# Tuning an antibody Fv against a fibrinogen C-terminal domain

Target, a fibrinogen C-terminal domain-containing protein from Neoheterodontei (possibly one domain of it): MTTDGGGWTVFQRRVNGSVDFYQVFSSYEHGFGSVRGEFWLGLKYIYAMTFNVQSELRIDLMAADGTMAYEVFPNFNLSASPSYTLHADSGHGTAGDSLQDSRGYPFSTYDREVNGFLCAKHDHGGWWYNGCTYANLNGQYQTPGTEIGIDSYGIYYSSFLQTNQALKETKLMFRRI

Starting antibody Fv: VH: DVQLQESGPSLVKPSQTLSLTCSVTGDSISRKYWSWIRKFPGNRLEYMGYVFTPENIGYNPSLKSRISITRDTSKNQYYLDLNSVTTEDTATYYCANAQLQYWGQGTLVTVSA VL: DIVLTQSPATLSVTPGNSVSLSCRASQSISNYLHWYQQKSHESPRLLIKYASTLMSGIPSRFSGSGSGTDFTLSINSVETEDFGMYFCQQALQQPLTFGGGTKLEIK

Predicted structure:
Amino acid sequence: MTTDGGGWTVFQRRVNGSVDFYQVFSSYEHGFGSVRGEFWLGLKYIYAMTFNVQSELRIDLMAADGTMAYEVFPNFNLSASPSYTLHADSGHGTAGDSLQDSRGYPFSTYDREVNGFLCAKHDHGGWWYNGCTYANLNGQYQTPGTEIGIDSYGIYYSSFLQTNQALKETKLMFRRI
Amino acid sequence: DVQLQESGPSLVKPSQTLSLTCSVTGDSISRKYWSWIRKFPGNRLEYMGYVFTPENIGYNPSLKSRISITRDTSKNQYYLDLNSVTTEDTATYYCANAQLQYWGQGTLVTVSA
Amino acid sequence: DIVLTQSPATLSVTPGNSVSLSCRASQSISNYLHWYQQKSHESPRLLIKYASTLMSGIPSRFSGSGSGTDFTLSINSVETEDFGMYFCQQALQQPLTFGGGTKLEIK
Repeated sequence: MTTDGGGWTVFQRRVNGSVDFYQVFSSYEHGFGSVRGEFWLGLKYIYAMTFNVQSELRIDLMAADGTMAYEVFPNFNLSASPSYTLHADSGHGTAGDSLQDSRGYPFSTYDREVNGFLCAKHDHGGWWYNGCTYANLNGQYQTPGTEIGIDSYGIYYSSFLQTNQALKETKLMFRRI
Repeated sequence: DVQLQESGPSLVKPSQTLSLTCSVTGDSISRKYWSWIRKFPGNRLEYMGYVFTPENIGYNPSLKSRISITRDTSKNQYYLDLNSVTTEDTATYYCANAQLQYWGQGTLVTVSA
Repeated sequence: DIVLTQSPATLSVTPGNSVSLSCRASQSISNYLHWYQQKSHESPRLLIKYASTLMSGIPSRFSGSGSGTDFTLSINSVETEDFGMYFCQQALQQPLTFGGGTKLEIK
């Protein structure tokens, strides 16, 4: 469970909405934001660091009331450019597995939609969308606890809290195992 | 697992409206795309269109003036209306999720006087 | 619309032999192609997504290959349960489109 044991590489953080995550594909490929605050590391770096190395993905979440949860996904990696398809096994932890629809699907941004749908435009982010998603961790940062409606592009993780409320904090990270 | 079930009439007269319901279980229809597909005699498949919200729908151009796809999130159902049908609309109608992985069992609709 | 052309229209095979089914797209669709099996009185069953990714629960004798405009579904050692229709489907852009199908039948 713990982040103890070291070796975690954080590739995404949301905490206050200081960085706009509604970005083009090239930004998601190369990274944006500040590693001391909100940021996205970059798909090309995630790919390179997980290439031919057995890794695991960890997602840490915080709800508006401060409740925390996590999920760990074994065998994490990405396909090469241009798809950067998400690969991971089923998750385990306290947050539940909200990546089941994203596994095996390419990364989408609003200037580079895939699957014949406009998921990135609708969910206002960049993700492995698939008609569209159970998790929108790169969505628009909203006041924590705001109800995520049908037309909302907020930050959510559907198996956690099941109330469809905007999250306060997110952190995505991987490590070699 | 997601399950889909079509329901509606099996016989419709020409010039009338074909109306079908898809009932979804095992997943919420909110914040996802949902599709209608039909299969003609002779095994030709046609993607008819999708619904996400009332403001975010898409129809096959071949059907644009006749088709309406709507939904009711409180019932976890979505609907197909096809206006002014002819015998050429005789087909098996399927509902399916966005990636066309989960399909209903299909319902044959015959258009006949 | 992106047109998908499947060949052959009918493929007769003795169980135990291997076959290949072809799907050609009218323009490049990268790897955004899916393969379906449909048996009589059943709904379509997704076999392979994104040209080559085998769906969970599909026997390993099924495989897919190709990119761009030319795609192949292969079945090693056909079993009696494999007979039926096979469709390809492009997932690049709306409207989604299907190939005309290949009927796999016993020789």

The site is mostly loops, with aromatic side chains (Tyr105, Phe117, Tyr134), exposed backbone around Gly116 and Gly131, and Asp101 and His122 on helices. Numbering is sequential along each chain, and residues without a heavy-chain or light-chain label belong to the target.

All structures here are computer models of the complex, and all binding outcomes are predicted from them, not measured. The starting Fv serves as the first lead.

## 1. Heavy-chain 27

Problem: Heavy-chain Asp27 in CDR-H1 hydrogen-bonds to and rests against Tyr134. What does p.Asp27Asn do?

Solution: Predicted binding is improved, and this becomes the current lead. Asparagine keeps both contacts, and heavy-chain Lys32 gains a hydrogen bond to the Asn130 backbone. A neutral amide probably serves Tyr134 at a lower cost in shed water than a carboxylate.

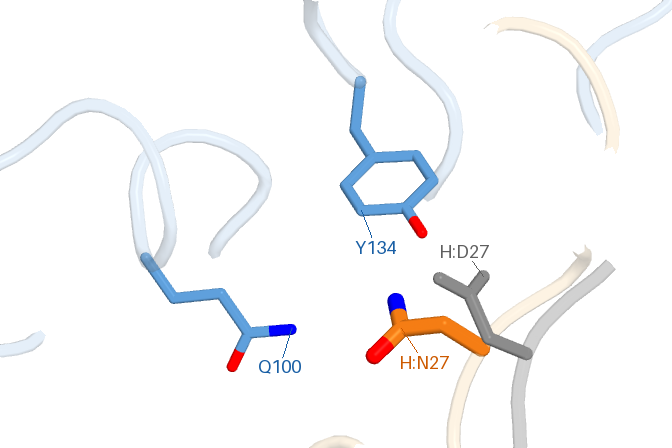
Heavy-chain p.Asp27Asn near Gln100 and Tyr134, with the old side chain gray, the new one orange and target residues blue. These views use one predicted model apiece and draw its polar contacts as dashes; a bond that most other predictions lack is treated as absent in the text.

## 2. Heavy-chain 27, 32 and 33

Problem: Heavy-chain Asn27 bonds to Tyr134, heavy-chain Lys32 forms a salt bridge with Asp101, and heavy-chain Tyr33 lies against Phe117 and Cys132. How does p.Asn27Tyr/p.Lys32His/p.Tyr33Gln fare?

Solution: It is predicted to bind far worse. The model cannot place the antibody reliably, so new contacts are unknown. Losing lysine's charge may contribute, but no mutation can be singled out.

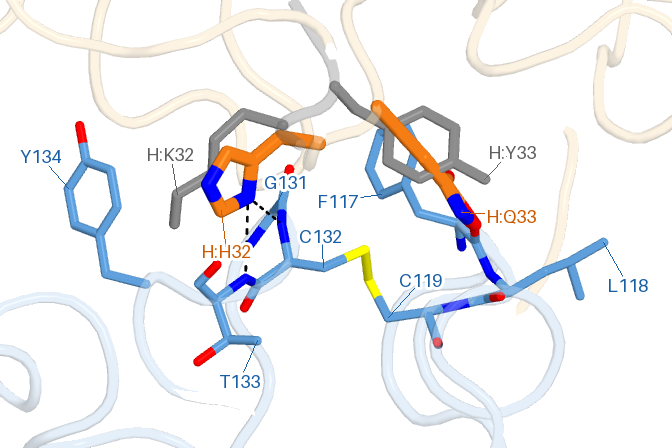
Heavy-chain p.Lys32His/p.Tyr33Gln near Phe117, Gly131, Cys132 and Tyr134.

## 3. Heavy-chain 99 and light-chain 96

Problem: Heavy-chain Gln99 in CDR-H3 touches Tyr105, Asn115 and Asn130, while light-chain Leu96 in CDR-L3 has no lasting contact. What follows from heavy-chain p.Gln99Asn with light-chain p.Leu96Phe?

Solution: The pair improves predicted binding and is carried forward. The shorter amide hydrogen-bonds to Tyr105 and Asn130, and phenylalanine reaches Gly116 and Phe117. Either could account for the gain.

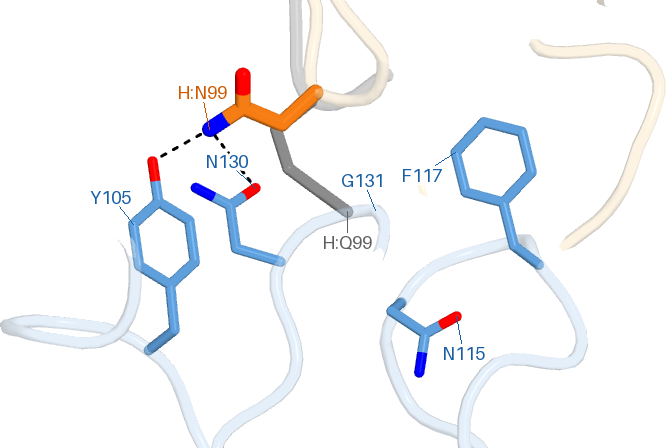
Heavy-chain p.Gln99Asn near Tyr105, Asn115 and Asn130.

## 4. Heavy-chain 52 and 99, light-chain 50

Problem: Heavy-chain Phe52 in CDR-H2 meets His122, heavy-chain Asn99 bonds to Tyr105 and Asn130, and light-chain Tyr50 in CDR-L2 covers Tyr105 and Pro106. What about heavy-chain p.Phe52His/p.Asn99Phe with light-chain p.Tyr50Leu?

Solution: Predicted binding is reduced. Histidine still meets His122, but leucine misses Pro106, and the new phenylalanine spreads across more surface while forfeiting the amide's hydrogen bonds. The added packing apparently cannot repay these losses.

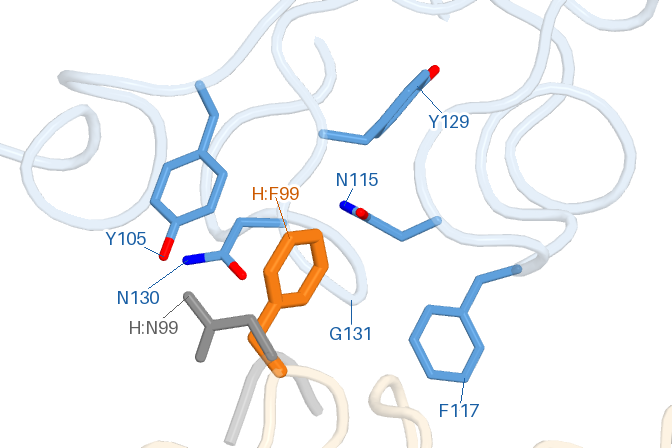
Heavy-chain p.Asn99Phe near Tyr105, Phe117 and Asn130.

## 5. Heavy-chain 31

Problem: Heavy-chain Arg31 in CDR-H1 leans on Tyr156 and hydrogen-bonds to Asn164. What does p.Arg31Tyr change?

Solution: The design is predicted to bind worse. Tyrosine retains both contacts and adds Tyr134 and Ser152, so contacts do not explain the result. Arginine's charge may suit this acid-bearing site.

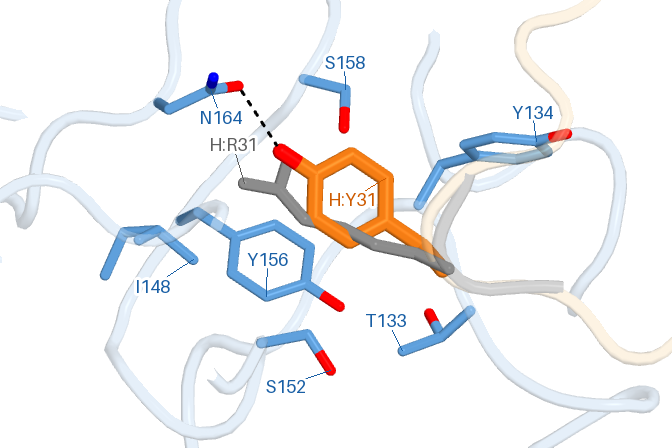
Heavy-chain p.Arg31Tyr near Tyr134, Ser152, Tyr156 and Asn164.

## 6. Heavy-chain 33

Problem: Heavy-chain Tyr33 in CDR-H1 contacts Phe117, Cys119, Gly131 and Cys132, with a backbone-to-backbone hydrogen bond to Gly131. What is the effect of p.Tyr33Phe?

Solution: Predicted binding falls sharply. The backbone bond survives, and only Cys119 drops out of this residue's contacts, which hardly explains so large a change. Perhaps a bulky ring fits poorly here without a polar tip.

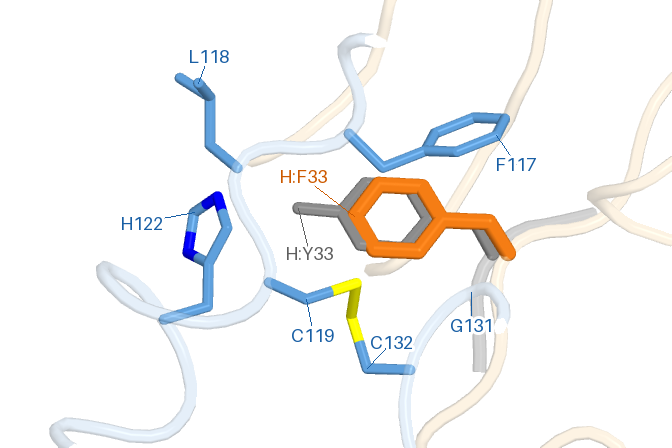
Heavy-chain p.Tyr33Phe near Phe117, Cys119, Gly131 and Cys132.

## 7. Heavy-chain 50 and light-chain 49

Problem: Heavy-chain Tyr50 in CDR-H2 sits against Phe117. In the framework, light-chain Lys49 bonds to the Gly104 backbone and touches Tyr105. How does heavy-chain p.Tyr50Ile with light-chain p.Lys49Val compare?

Solution: It is predicted to bind worse than the current lead. Phe117 and Tyr105 stay in contact, but valine cannot make lysine's hydrogen bond, and isoleucine offers no aromatic face. Either loss may matter.

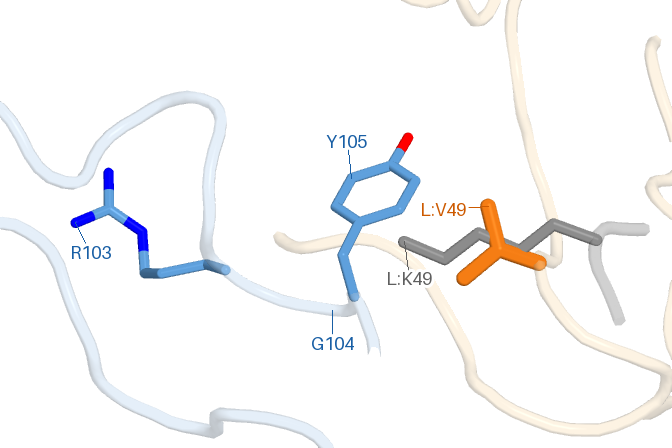
Light-chain p.Lys49Val near Arg103, Gly104 and Tyr105.

## 8. Heavy-chain 33 and light-chain 92

Problem: Heavy-chain Tyr33 lies along Phe117, Cys119, Gly131 and Cys132, while light-chain Leu92 in CDR-L3 only grazes Gly116. What comes of heavy-chain p.Tyr33Ala with light-chain p.Leu92Gln?

Solution: Predicted binding is greatly improved, making this the current lead. Alanine keeps Phe117 and the Gly131 backbone bond, while glutamine makes no stable contact. Heavy-chain Phe52 now reaches Cys132, and heavy-chain Asn56 bonds to the Phe117 backbone. Removing the ring may let CDR-H2 settle closer, though neither mutation is tested alone.

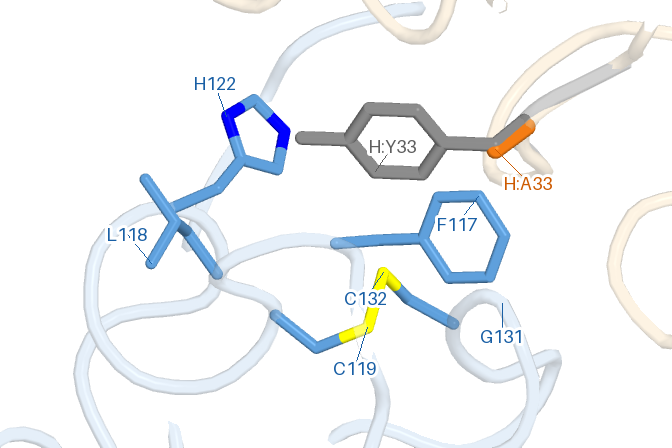
Heavy-chain p.Tyr33Ala near Phe117, Cys119, Gly131 and Cys132.

## 9. Heavy-chain 32 and 56

Problem: Heavy-chain Lys32 pairs with Asp101 and bonds to the Asn130 backbone, and heavy-chain Asn56 bonds to the Phe117 backbone. What does p.Lys32Leu/p.Asn56Val do?

Solution: The model predicts far worse binding. Leucine lies along Gly131 to Tyr134 and valine touches His122, but the salt bridge and both hydrogen bonds vanish. Nonpolar side chains likely leave those target groups unsatisfied.

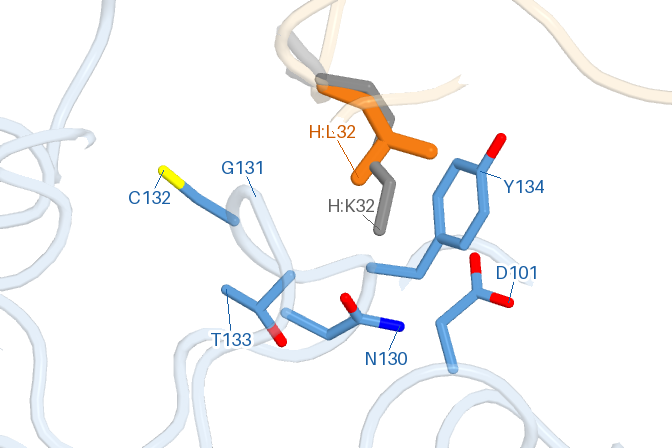
Heavy-chain p.Lys32Leu near Asp101, Asn130 and Tyr134.

## 10. Heavy-chain 58

Problem: Heavy-chain Gly58 in CDR-H2 has no persistent target contact. What happens with p.Gly58Asn?

Solution: Predicted binding is essentially unchanged, and the current lead stays. Asparagine does not engage the target either, presumably lying outside the interface.

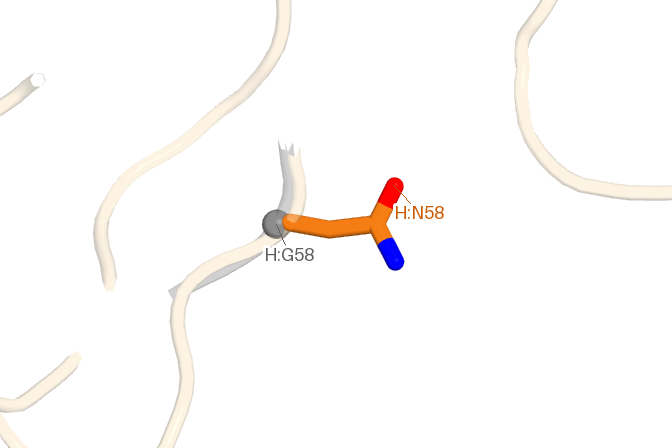
Heavy-chain p.Gly58Asn, with no target residue near enough to draw.

## 11. Heavy-chain 27 and 99, light-chain 96

Problem: Heavy-chain Asn27 bonds to Tyr134, heavy-chain Asn99 bonds to Tyr105, and light-chain Phe96 touches Gly116 and Phe117. How does heavy-chain p.Asn27Asp/p.Asn99Gln with light-chain p.Phe96Trp perform?

Solution: Predicted binding is reduced. Aspartate and tryptophan preserve their predecessors' contacts, while glutamine bonds to the Asn115 backbone instead of Tyr105. That switch may cost something, as may undoing design 1.

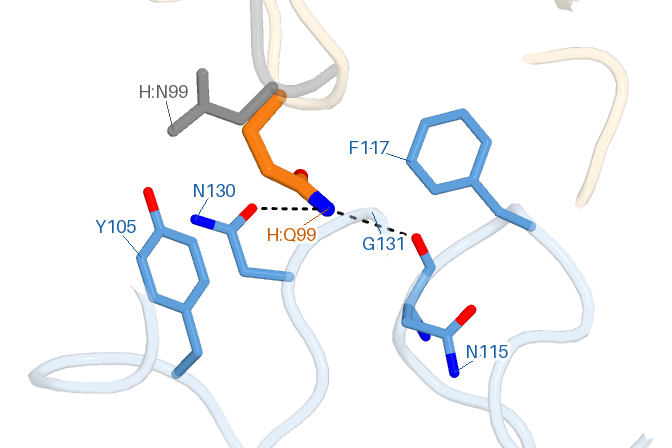
Heavy-chain p.Asn99Gln near Tyr105, Asn115 and Asn130.

## 12. Heavy-chain 52 and 53, light-chain 50

Problem: Heavy-chain Phe52 contacts His122 and Cys132, heavy-chain Thr53 contacts His122 and Asp151, and light-chain Tyr50 covers Tyr105 and Pro106. What of heavy-chain p.Phe52Lys/p.Thr53Ser with light-chain p.Tyr50Phe?

Solution: This design is predicted to bind better and becomes the current lead. Lysine forms a salt bridge with Asp123 while still touching Cys132. Serine keeps Asp151, phenylalanine keeps Tyr105 and Pro106, and heavy-chain Ser28 gains a backbone hydrogen bond to Tyr134. The charge pair is a plausible cause, but is not isolated.

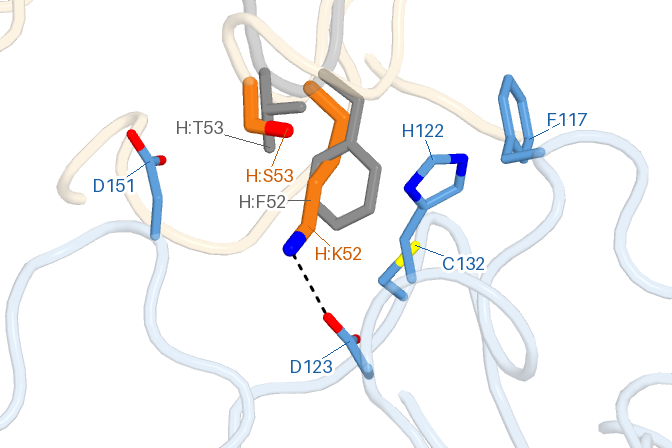
Heavy-chain p.Phe52Lys/p.Thr53Ser near His122, Asp123, Cys132 and Asp151.

## 13. Heavy-chain 52 and 99

Problem: Heavy-chain Lys52 pairs with Asp123, and heavy-chain Asn99 bonds to Tyr105. What results from p.Lys52Tyr/p.Asn99Gln?

Solution: Binding is predicted to weaken. Tyrosine offers Asp123 a neutral hydrogen bond in place of the salt bridge, and glutamine merely touches Tyr105. Both exchanges may loosen the polar fit.

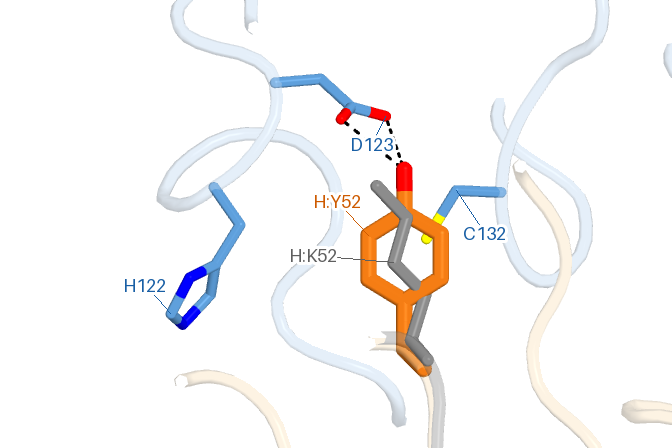
Heavy-chain p.Lys52Tyr near His122, Asp123 and Cys132.

## 14. Heavy-chain 50 and 98

Problem: Heavy-chain Tyr50 rests on Phe117, and heavy-chain Ala98 in CDR-H3 sits against Phe117 and Gly131. How does p.Tyr50Asp/p.Ala98Thr fare?

Solution: Predicted binding is greatly reduced, although threonine adds a hydrogen bond to the Gly131 backbone. Aspartate puts a charge against the nonpolar Phe117 ring, which is probably costly, and threonine may crowd a tight space.

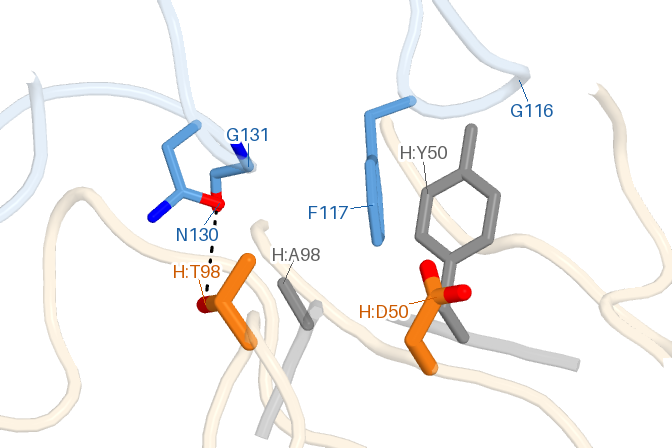
Heavy-chain p.Tyr50Asp/p.Ala98Thr near Phe117, Asn130 and Gly131.

## 15. Heavy-chain 55

Problem: Heavy-chain Glu55 in CDR-H2 just brushes His122. What does p.Glu55His do?

Solution: Predicted binding stays about level, so the mutation is not kept. The new residue hydrogen-bonds to His122 and Asp151, but heavy-chain Arg71 loses its salt bridge with Asp151, and packing around Ile150 rearranges. Gains and losses seem to cancel.

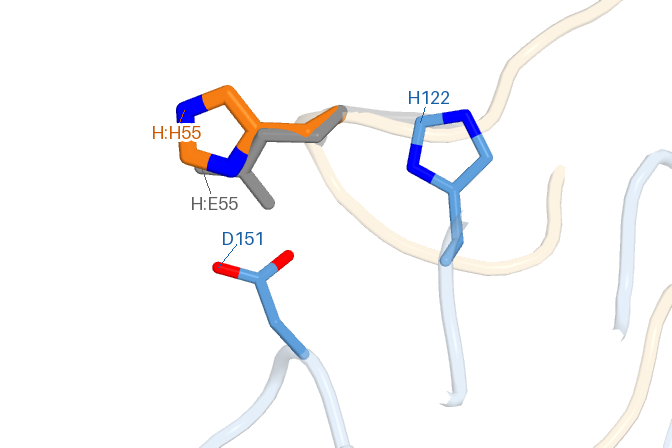
Heavy-chain p.Glu55His near His122 and Asp151.

## 16. Heavy-chain 52, 54 and 99

Problem: Heavy-chain Lys52 pairs with Asp123, heavy-chain Pro54 skims Asp151, and heavy-chain Asn99 bonds to Tyr105. What follows from p.Lys52Phe/p.Pro54Glu/p.Asn99Gln?

Solution: The design is predicted to bind far worse. Phenylalanine returns to His122 without a salt bridge, glutamine bonds to Asn130 instead of Tyr105, and glutamate finds no partner. Replacing proline with an acid near Asp151 may also loosen or repel the loop.

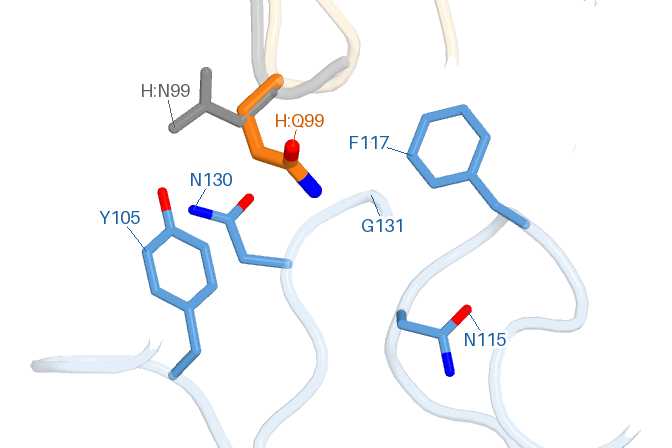
Heavy-chain p.Asn99Gln near Tyr105, Asn115 and Asn130.

## 17. Light-chain 50

Problem: Light-chain Phe50 lies across Tyr105 and Pro106. What is the effect of p.Phe50Val?

Solution: Predicted binding is reduced. Valine loses both contacts and only grazes Gly104. This patch seems to favor a broad aromatic ring, consistent with leucine missing Pro106 in design 4.

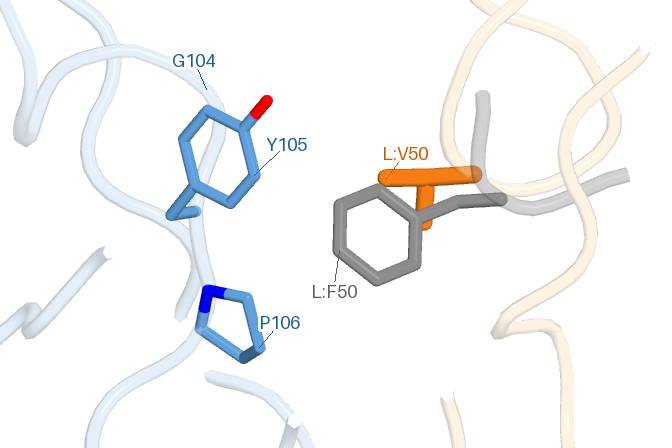
Light-chain p.Phe50Val near Gly104, Tyr105 and Pro106.

## The resulting antibody

Design 12 is the best overall, with a confidently modeled interface and far better predicted binding than the start. It carries heavy-chain p.Asp27Asn/p.Tyr33Ala/p.Phe52Lys/p.Thr53Ser/p.Gln99Asn and light-chain p.Tyr50Phe/p.Leu92Gln/p.Leu96Phe.

Final sequence: VH: DVQLQESGPSLVKPSQTLSLTCSVTGNSISRKAWSWIRKFPGNRLEYMGYVKSPENIGYNPSLKSRISITRDTSKNQYYLDLNSVTTEDTATYYCANANLQYWGQGTLVTVSA VL: DIVLTQSPATLSVTPGNSVSLSCRASQSISNYLHWYQQKSHESPRLLIKFASTLMSGIPSRFSGSGSGTDFTLSINSVETEDFGMYFCQQAQQQPFTFGGGTKLEIK

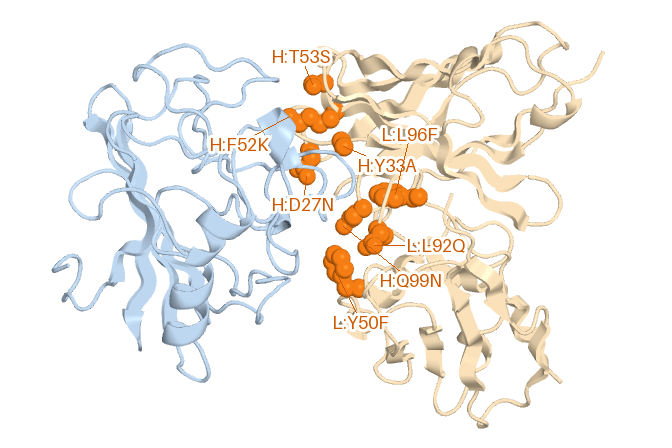
The whole final complex, with the target pale blue, the binder pale orange and side chains that differ from the start as orange spheres.

## What this target wants

The predictions favor positive charges facing the target's acids: heavy-chain Lys32 at Asp101, heavy-chain Lys52 at Asp123 and, in the untested framework position, heavy-chain Arg71 at Asp151. Around Phe117 they favor small residues, heavy-chain Ala33 and heavy-chain Ala98, accompanied by the rings of heavy-chain Tyr50 and light-chain Phe96. Another ring, light-chain Phe50, covers Tyr105 and Pro106. Short neutral amides suit heavy-chain positions 27, 56 and 99.

They disfavor trading polar bonds for nonpolar packing, placing an acid against Phe117, and lengthening heavy-chain Asn99, though these lessons come from combined mutations. Single mutations argue against heavy-chain Tyr31, heavy-chain Phe33 and light-chain Val50. Extra contacts alone do not ensure better predicted binding.